Interviewer: Which surface of the target does this binder cover?

Designer: A patch where helices meet a strand, with aromatic and other nonpolar side chains in the middle and lysines and arginines around the rim. The target is a RelE/StbE family mRNA interferase toxin from a type II toxin-antitoxin system of Hyphomicrobiales. All structures and binding effects here are computed and await experimental confirmation.

Interviewer: The target sequence is: MAEPKTSAENNEIKWELAPGFKDSWKKYLKTNSGIKEAMREFDRCKRAVPPIQLPGKMKDHKLDGPLKGYYDCHLDDDVILIYKPIGNGGYKLFRLCEHADLKGPKARILVSHLK

The starting minibinder, 63 residues long, is: VEFPAEARGFASLLVDEAADQPDDAAFERILAEIEREYGRRDPELYRRMRRYALRAREERRRQ

Computed backbone of the complex, before any changes:
Amino acid sequence: MAEPKTSAENNEIKWELAPGFKDSWKKYLKTNSGIKEAMREFDRCKRAVPPIQLPGKMKDHKLDGPLKGYYDCHLDDDVILIYKPIGNGGYKLFRLCEHADLKGPKARILVSHLK
Amino acid sequence: VEFPAEARGFASLLVDEAADQPDDAAFERILAEIEREYGRRDPELYRRMRRYALRAREERRRQ
């Protein structure tokens, strides 16, 4: 049986991982096992053709203020992925963090690590 | 050990997780997860992921 034409994946999509991503991923994976499934869902939705909107519970959205140009989505209770689209449909994953890290002076510190 | 380009994304996270497992049973559980996700869909990618995970794990355990 032929594969459904509306259910393709873009196998050319690549993630770019910022220097702080892996350490933050490993940190939260030890305490928040749900982030693995959330990241799998993130990859599946972003790789779909056309891209599928992330589930509402992930609250995917564009950030403002000092983080303008970045996006966040929720991988688990109080675990947030900071990411940005890059050319050719790919994504750069910067790090996992908590809601408090996005507020006040912590946001400036976070921004300094997103480059 | 570098992951292949086609193992980027979620695939690379699974390979890295497997390579970090000191316990053989935990390692085998992650390899089974990789096989379920990619084994039928892309058998060649699965074999490369398994090979890289084994090699990286061996290297990390020596250090």

How do they meet?

Designer: Mostly through the binder's first helix. Its F10 lies against target W15, K36, M39, R40 and D43, and its L13 against target W15, F21 and W25. Acidic residues on the first two helices pair with the basic rim.

Interviewer: Is L13->K with L14->Y deleterious to binding?

Designer: Yes, it is predicted to be severely deleterious. In the incumbent, our best design so far, L13 sits among target aromatics and L14 rests on target K36. The mutant has no reliable placement. Burying a charged lysine is a plausible cause, though the tyrosine may contribute.

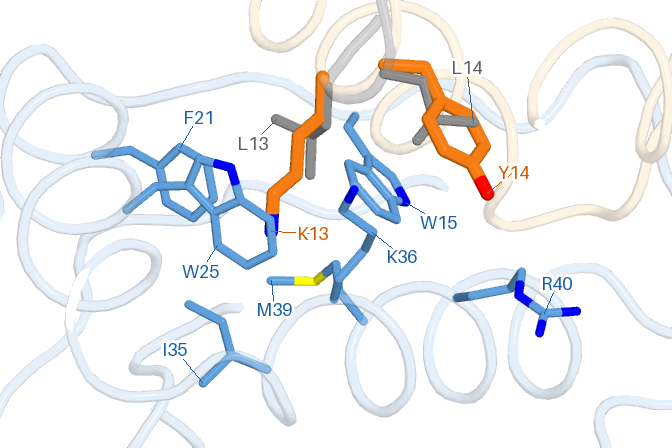
L13->K and L14->Y overlaid on the incumbent's pose near target W15, F21, W25 and K36, with old side chains gray, new ones orange and target residues blue. The close-ups each come from a single predicted structure, whose polar contacts are dashed; a bond that most other predictions lack is treated as absent in the text.

Interviewer: Is binding diminished in the mutant with E17->R and E37->Q?

Designer: Yes, predicted binding is greatly diminished. Binder E17, on the first helix, forms a salt bridge with target K36, and E37, on the second, with target R40. Reversing one charge and removing the other probably spoils the match to the rim, and no trustworthy complex emerges.

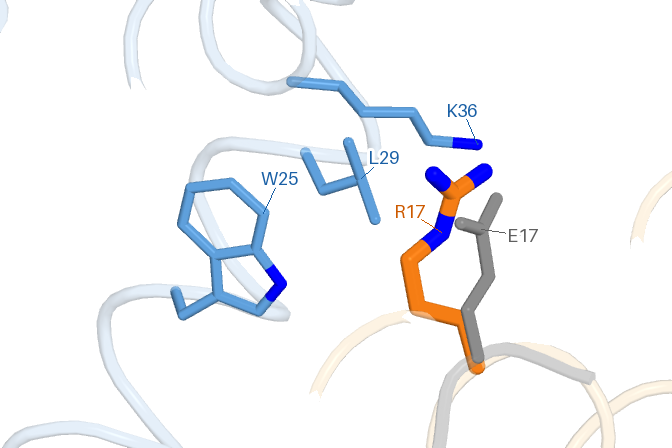
E17->R overlaid on the incumbent's pose, with target W25, L29 and K36.

Interviewer: If L13->K and R41->Y were made, would binding suffer?

Designer: Yes, it is expected to suffer badly. Binder R41, in a loop, normally pairs with target E9, but this mutant's contacts are too uncertain to read. Both mutants carrying L13->K fare poorly, which casts suspicion on the lysine without isolating it.

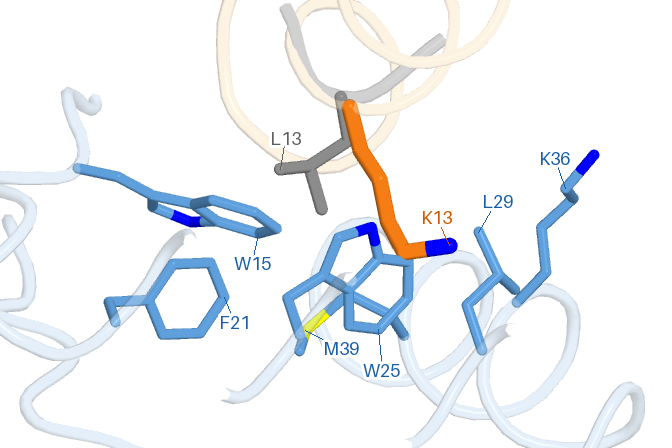
L13->K overlaid on the incumbent's pose, with target W15, F21 and W25.

Interviewer: Is G9->L deleterious to binding?

Designer: No, it is predicted to be highly advantageous. The glycine, in the first helix, only grazes target W15, D43 and R47. Leucine nestles against target W15, M39, D43 and L93, apparently filling a largely nonpolar hollow. The binder shifts, bringing its R8 against target R47 and leaving its L13 mainly on target W25. This mutant becomes the incumbent.

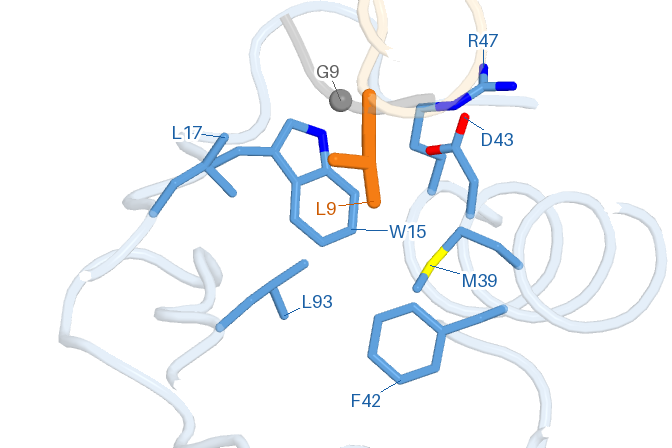
G9->L among target W15, M39, D43 and L93.

Interviewer: Is binding diminished in the L13->A mutant?

Designer: Yes, sharply, according to the prediction. Alanine probably cannot reach target W25 as leucine does, and the binder finds no convincing position. This single mutation suggests that L13 matters even with L9 in place.

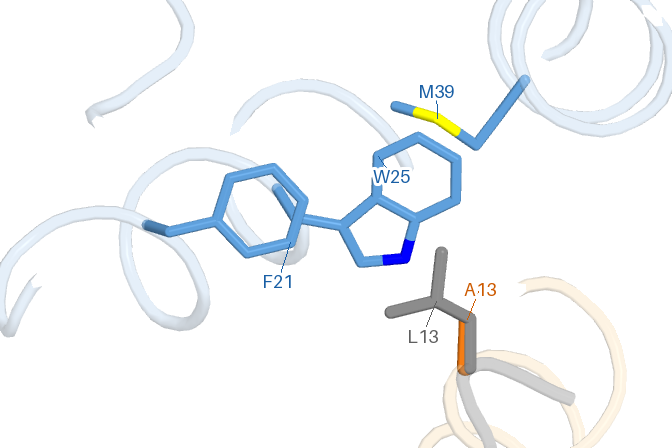
L13->A overlaid on the incumbent's pose, with target F21, W25 and M39.

Interviewer: If R8->Q were made, would binding suffer?

Designer: No, modelled binding holds steady. Binder R8, in the loop before the first helix, leans on target R47 despite their shared positive charge. Glutamine just brushes target N11, W15 and D43. Lost packing may offset the relief from repulsion, and R8 stays.

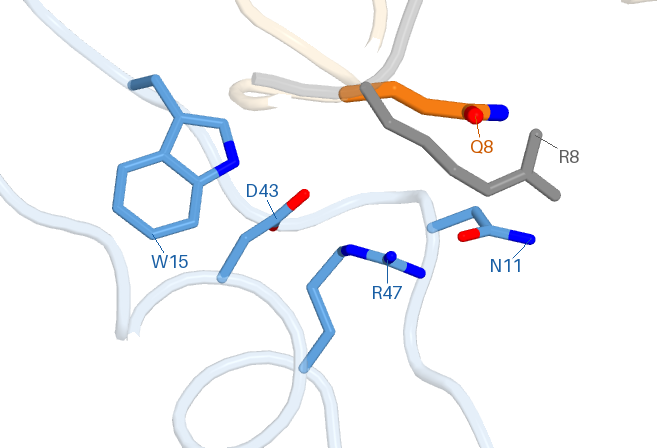
R8->Q beside target N11, W15, D43 and R47.

Interviewer: Is I30->S deleterious?

Designer: No, it is predicted to be neutral. On the binder's second helix, I30 hardly reaches target K36, and serine makes no lasting contact, so there seems little to lose. Binder L13 picks up target F21 without evident benefit. The incumbent stands.

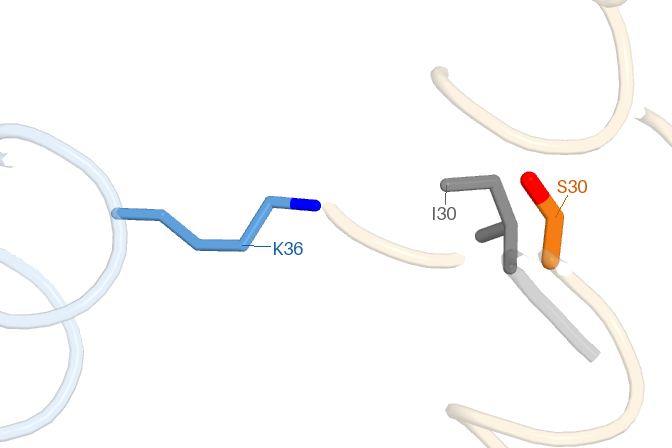
I30->S near target K36.

Interviewer: Is binding diminished in the D16->S mutant?

Designer: No, computed binding is undiminished. This first-helix position trades a salt bridge with target K26 for a faint touch, while binder L13 again gains target F21. The bridge may be dispensable because binder D20 also pairs with that lysine. The mutation is not kept.

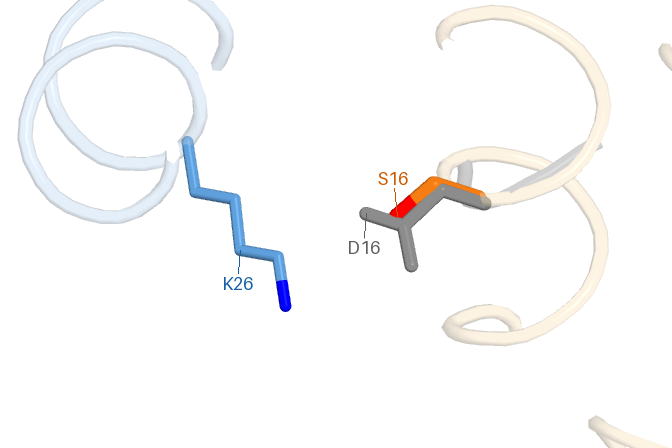
D16->S near target K26.

Interviewer: If F10->E and L13->I were made, would binding suffer?

Designer: Yes, heavily, in the prediction. Binder F10 gives up its packing on target K36, R40 and D43 and its backbone hydrogen bond to D43; glutamate offers a salt bridge to R40 instead. The isoleucine contacts target F21 and W25. The binder also moves, gaining some rim contacts but losing the bridges from its D16 and E17 to target K26 and K36. Losing the ring is a likely cost, but the two mutations cannot be separated.

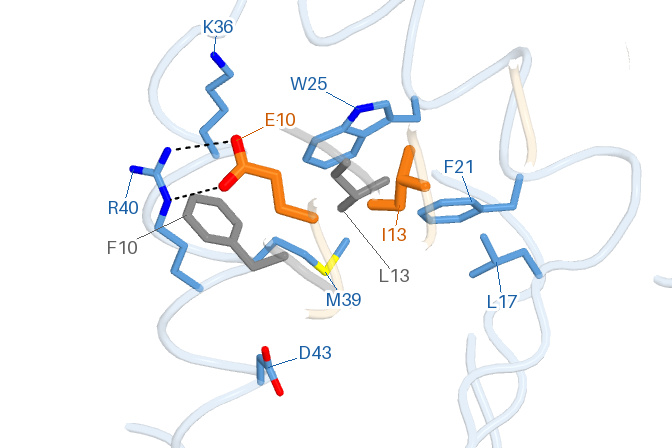
F10->E and L13->I with target F21, W25, K36, R40 and D43.

Interviewer: Is L13->V with L14->E deleterious?

Designer: Yes, strongly so in the model. Binder L13 rests on target W25 while L14 only skims target K36, and the mutant has no dependable pose. Valine is shorter and less suited to a helix, which may matter, but the glutamate could share the blame.

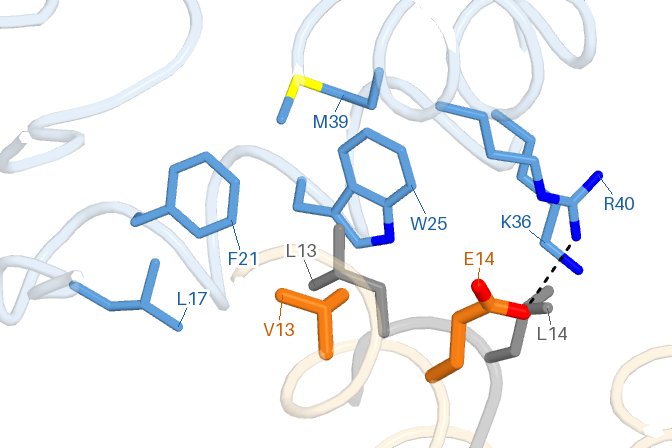
L13->V and L14->E with target F21, W25, K36 and R40.

Interviewer: Is binding diminished with L13->M and E33->D?

Designer: Yes, it is predicted to fall steeply. Methionine reaches target F21 and M39 as well as W25, while the shorter aspartate on the binder's second helix loses the salt bridge to target K36. Either the lost bridge or methionine's flexibility could be responsible.

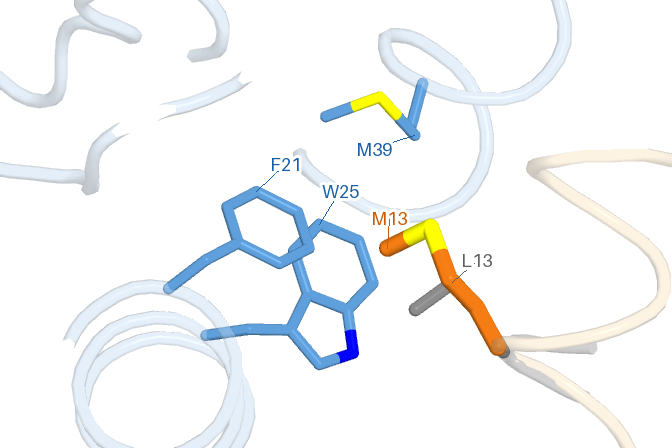
L13->M against target F21, W25 and M39.

Interviewer: If E6->S and A7->G were made, would binding suffer?

Designer: No, binding is actually expected to improve. Neither original loop residue holds on to the target. Now binder S6 lightly touches target I13, G7 forms a backbone hydrogen bond with target W15, and R8 gains target N11. Glycine's conformational freedom may let the loop lie along the target's strand, though the credit belongs to the pair. Both join L9 in the new incumbent.

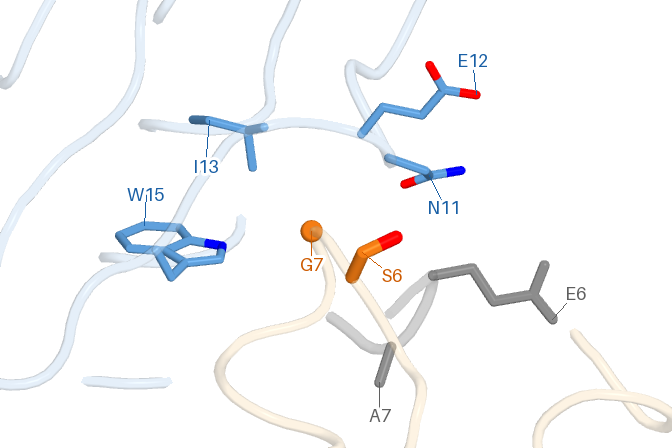
A7->G and E6->S near target N11, I13 and W15, with the earlier binder overlaid on the new pose.

Interviewer: Is L9->P with E17->A deleterious?

Designer: Yes, the predicted harm is large. Binder L9 fills the hollow by target W15 and M39, and E17 lies on target L29 while pairing with target K36. The mutant cannot be placed with confidence. Proline may fill less space and distort the helix, and alanine cannot form a salt bridge.

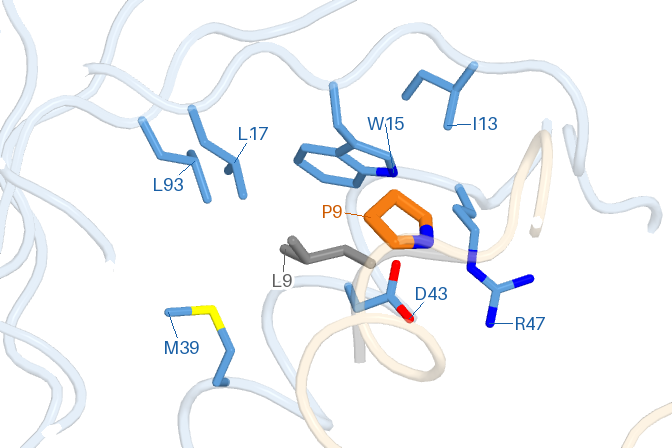
L9->P overlaid on the incumbent's pose, with target W15, M39, D43 and L93.

Interviewer: Is binding diminished in the I30->A mutant?

Designer: No, predicted binding is about the same. The glancing contact with target K36 disappears, as it does with serine, suggesting again that this side chain adds little. The incumbent keeps I30.

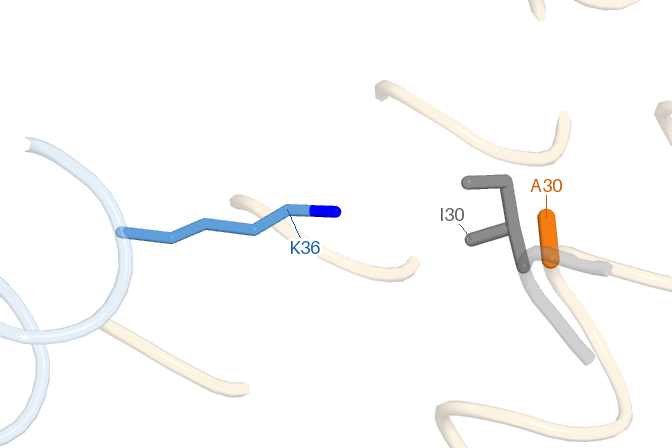
I30->A near target K36.

Interviewer: If F10->M were made, would binding suffer?

Designer: Yes, modelled binding suffers. Methionine retains target M39 and R40 and the backbone hydrogen bond to target D43, but no longer packs against K36 or D43. The binder's loop also loses its hold on target N11, W15 and R47, and a new bridge from binder E33 to target R40 does not make up for it. The broad ring may help seat this whole region.

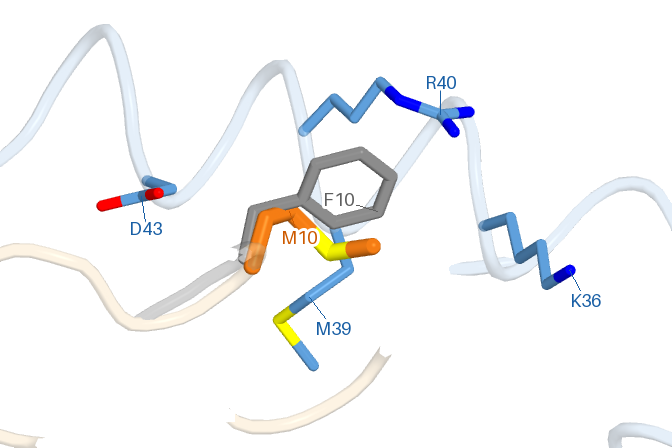
F10->M with target K36, M39, R40 and D43.

Interviewer: Is L9->Y with I30->R deleterious?

Designer: Yes, it is predicted to be very damaging, leaving no credible pose. Tyrosine may be too bulky for the space leucine occupies between target W15, M39, D43 and L93. However, arginine would put a positive charge near target K36, and tolerance of small residues at binder position 30 does not clear it.

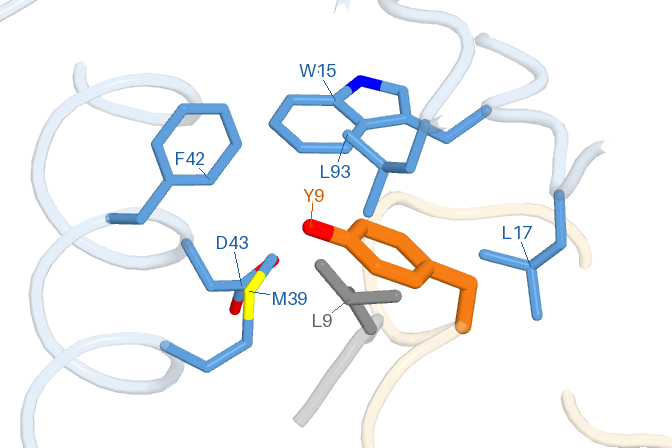
L9->Y overlaid on the incumbent's pose, with target W15, M39, F42 and L93.

Interviewer: Is binding diminished in the L13->F mutant?

Designer: Yes, computed binding is much diminished. Phenylalanine adds target F21 and M39 to the W25 contact, and binder E2 and E17 gain contacts with target K22 and K36, respectively. Yet binder G7 loses its hydrogen bond to target W15, and R8 comes away from target N11 and R47. Perhaps the larger ring fits only at the loop's expense.

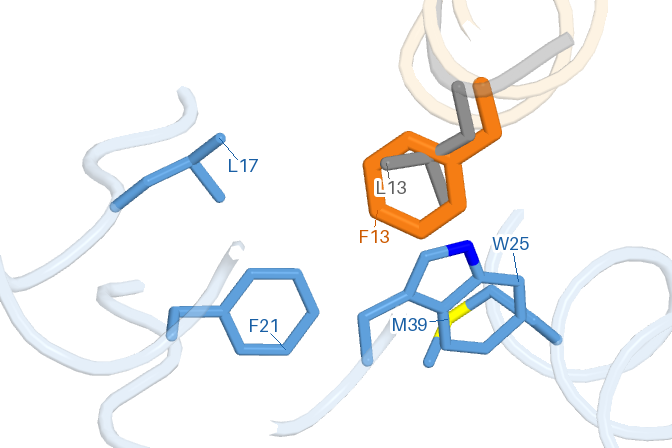
L13->F among target L17, F21, W25 and M39.

Interviewer: Which design comes out best overall?

Designer: The one carrying E6->S, A7->G and G9->L. It is predicted to bind far better than the start, with a confidently modelled interface. Its sequence is: VEFPASGRLFASLLVDEAADQPDDAAFERILAEIEREYGRRDPELYRRMRRYALRAREERRRQ

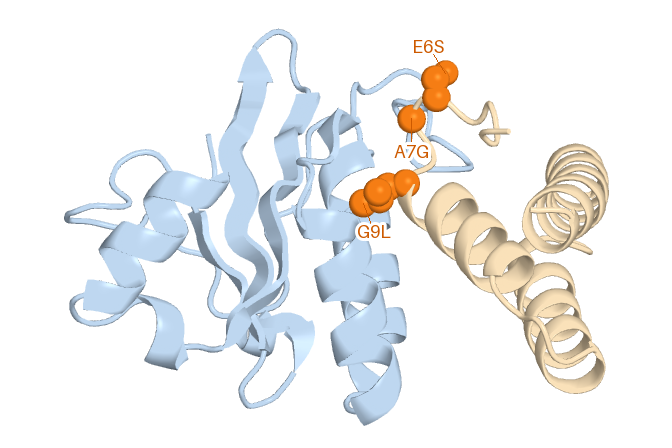
The whole final complex, with the target pale blue, the binder pale orange and side chains that differ from the start as orange spheres.

Interviewer: So what does this target want from a binder?

Designer: The predictions favor three well-fitted nonpolar side chains on one helix face: leucine at binder position 9 beside target W15, M39 and L93, phenylalanine at 10 across target K36, M39, R40 and D43, and leucine at 13 on target W25. They also favor the binder's S6 and G7 together, with a backbone hydrogen bond to the target's strand.

Glutamates at binder positions 17, 33 and 37, facing target K36 and R40, look worth keeping, although that evidence comes only from double mutants. Binder positions 8, 16 and 30 tolerate the smaller, uncharged replacements tried. The things to avoid appear to be charge in the nonpolar core, loss of those glutamates, and core side chains of a different size or shape, even when they touch more of the target.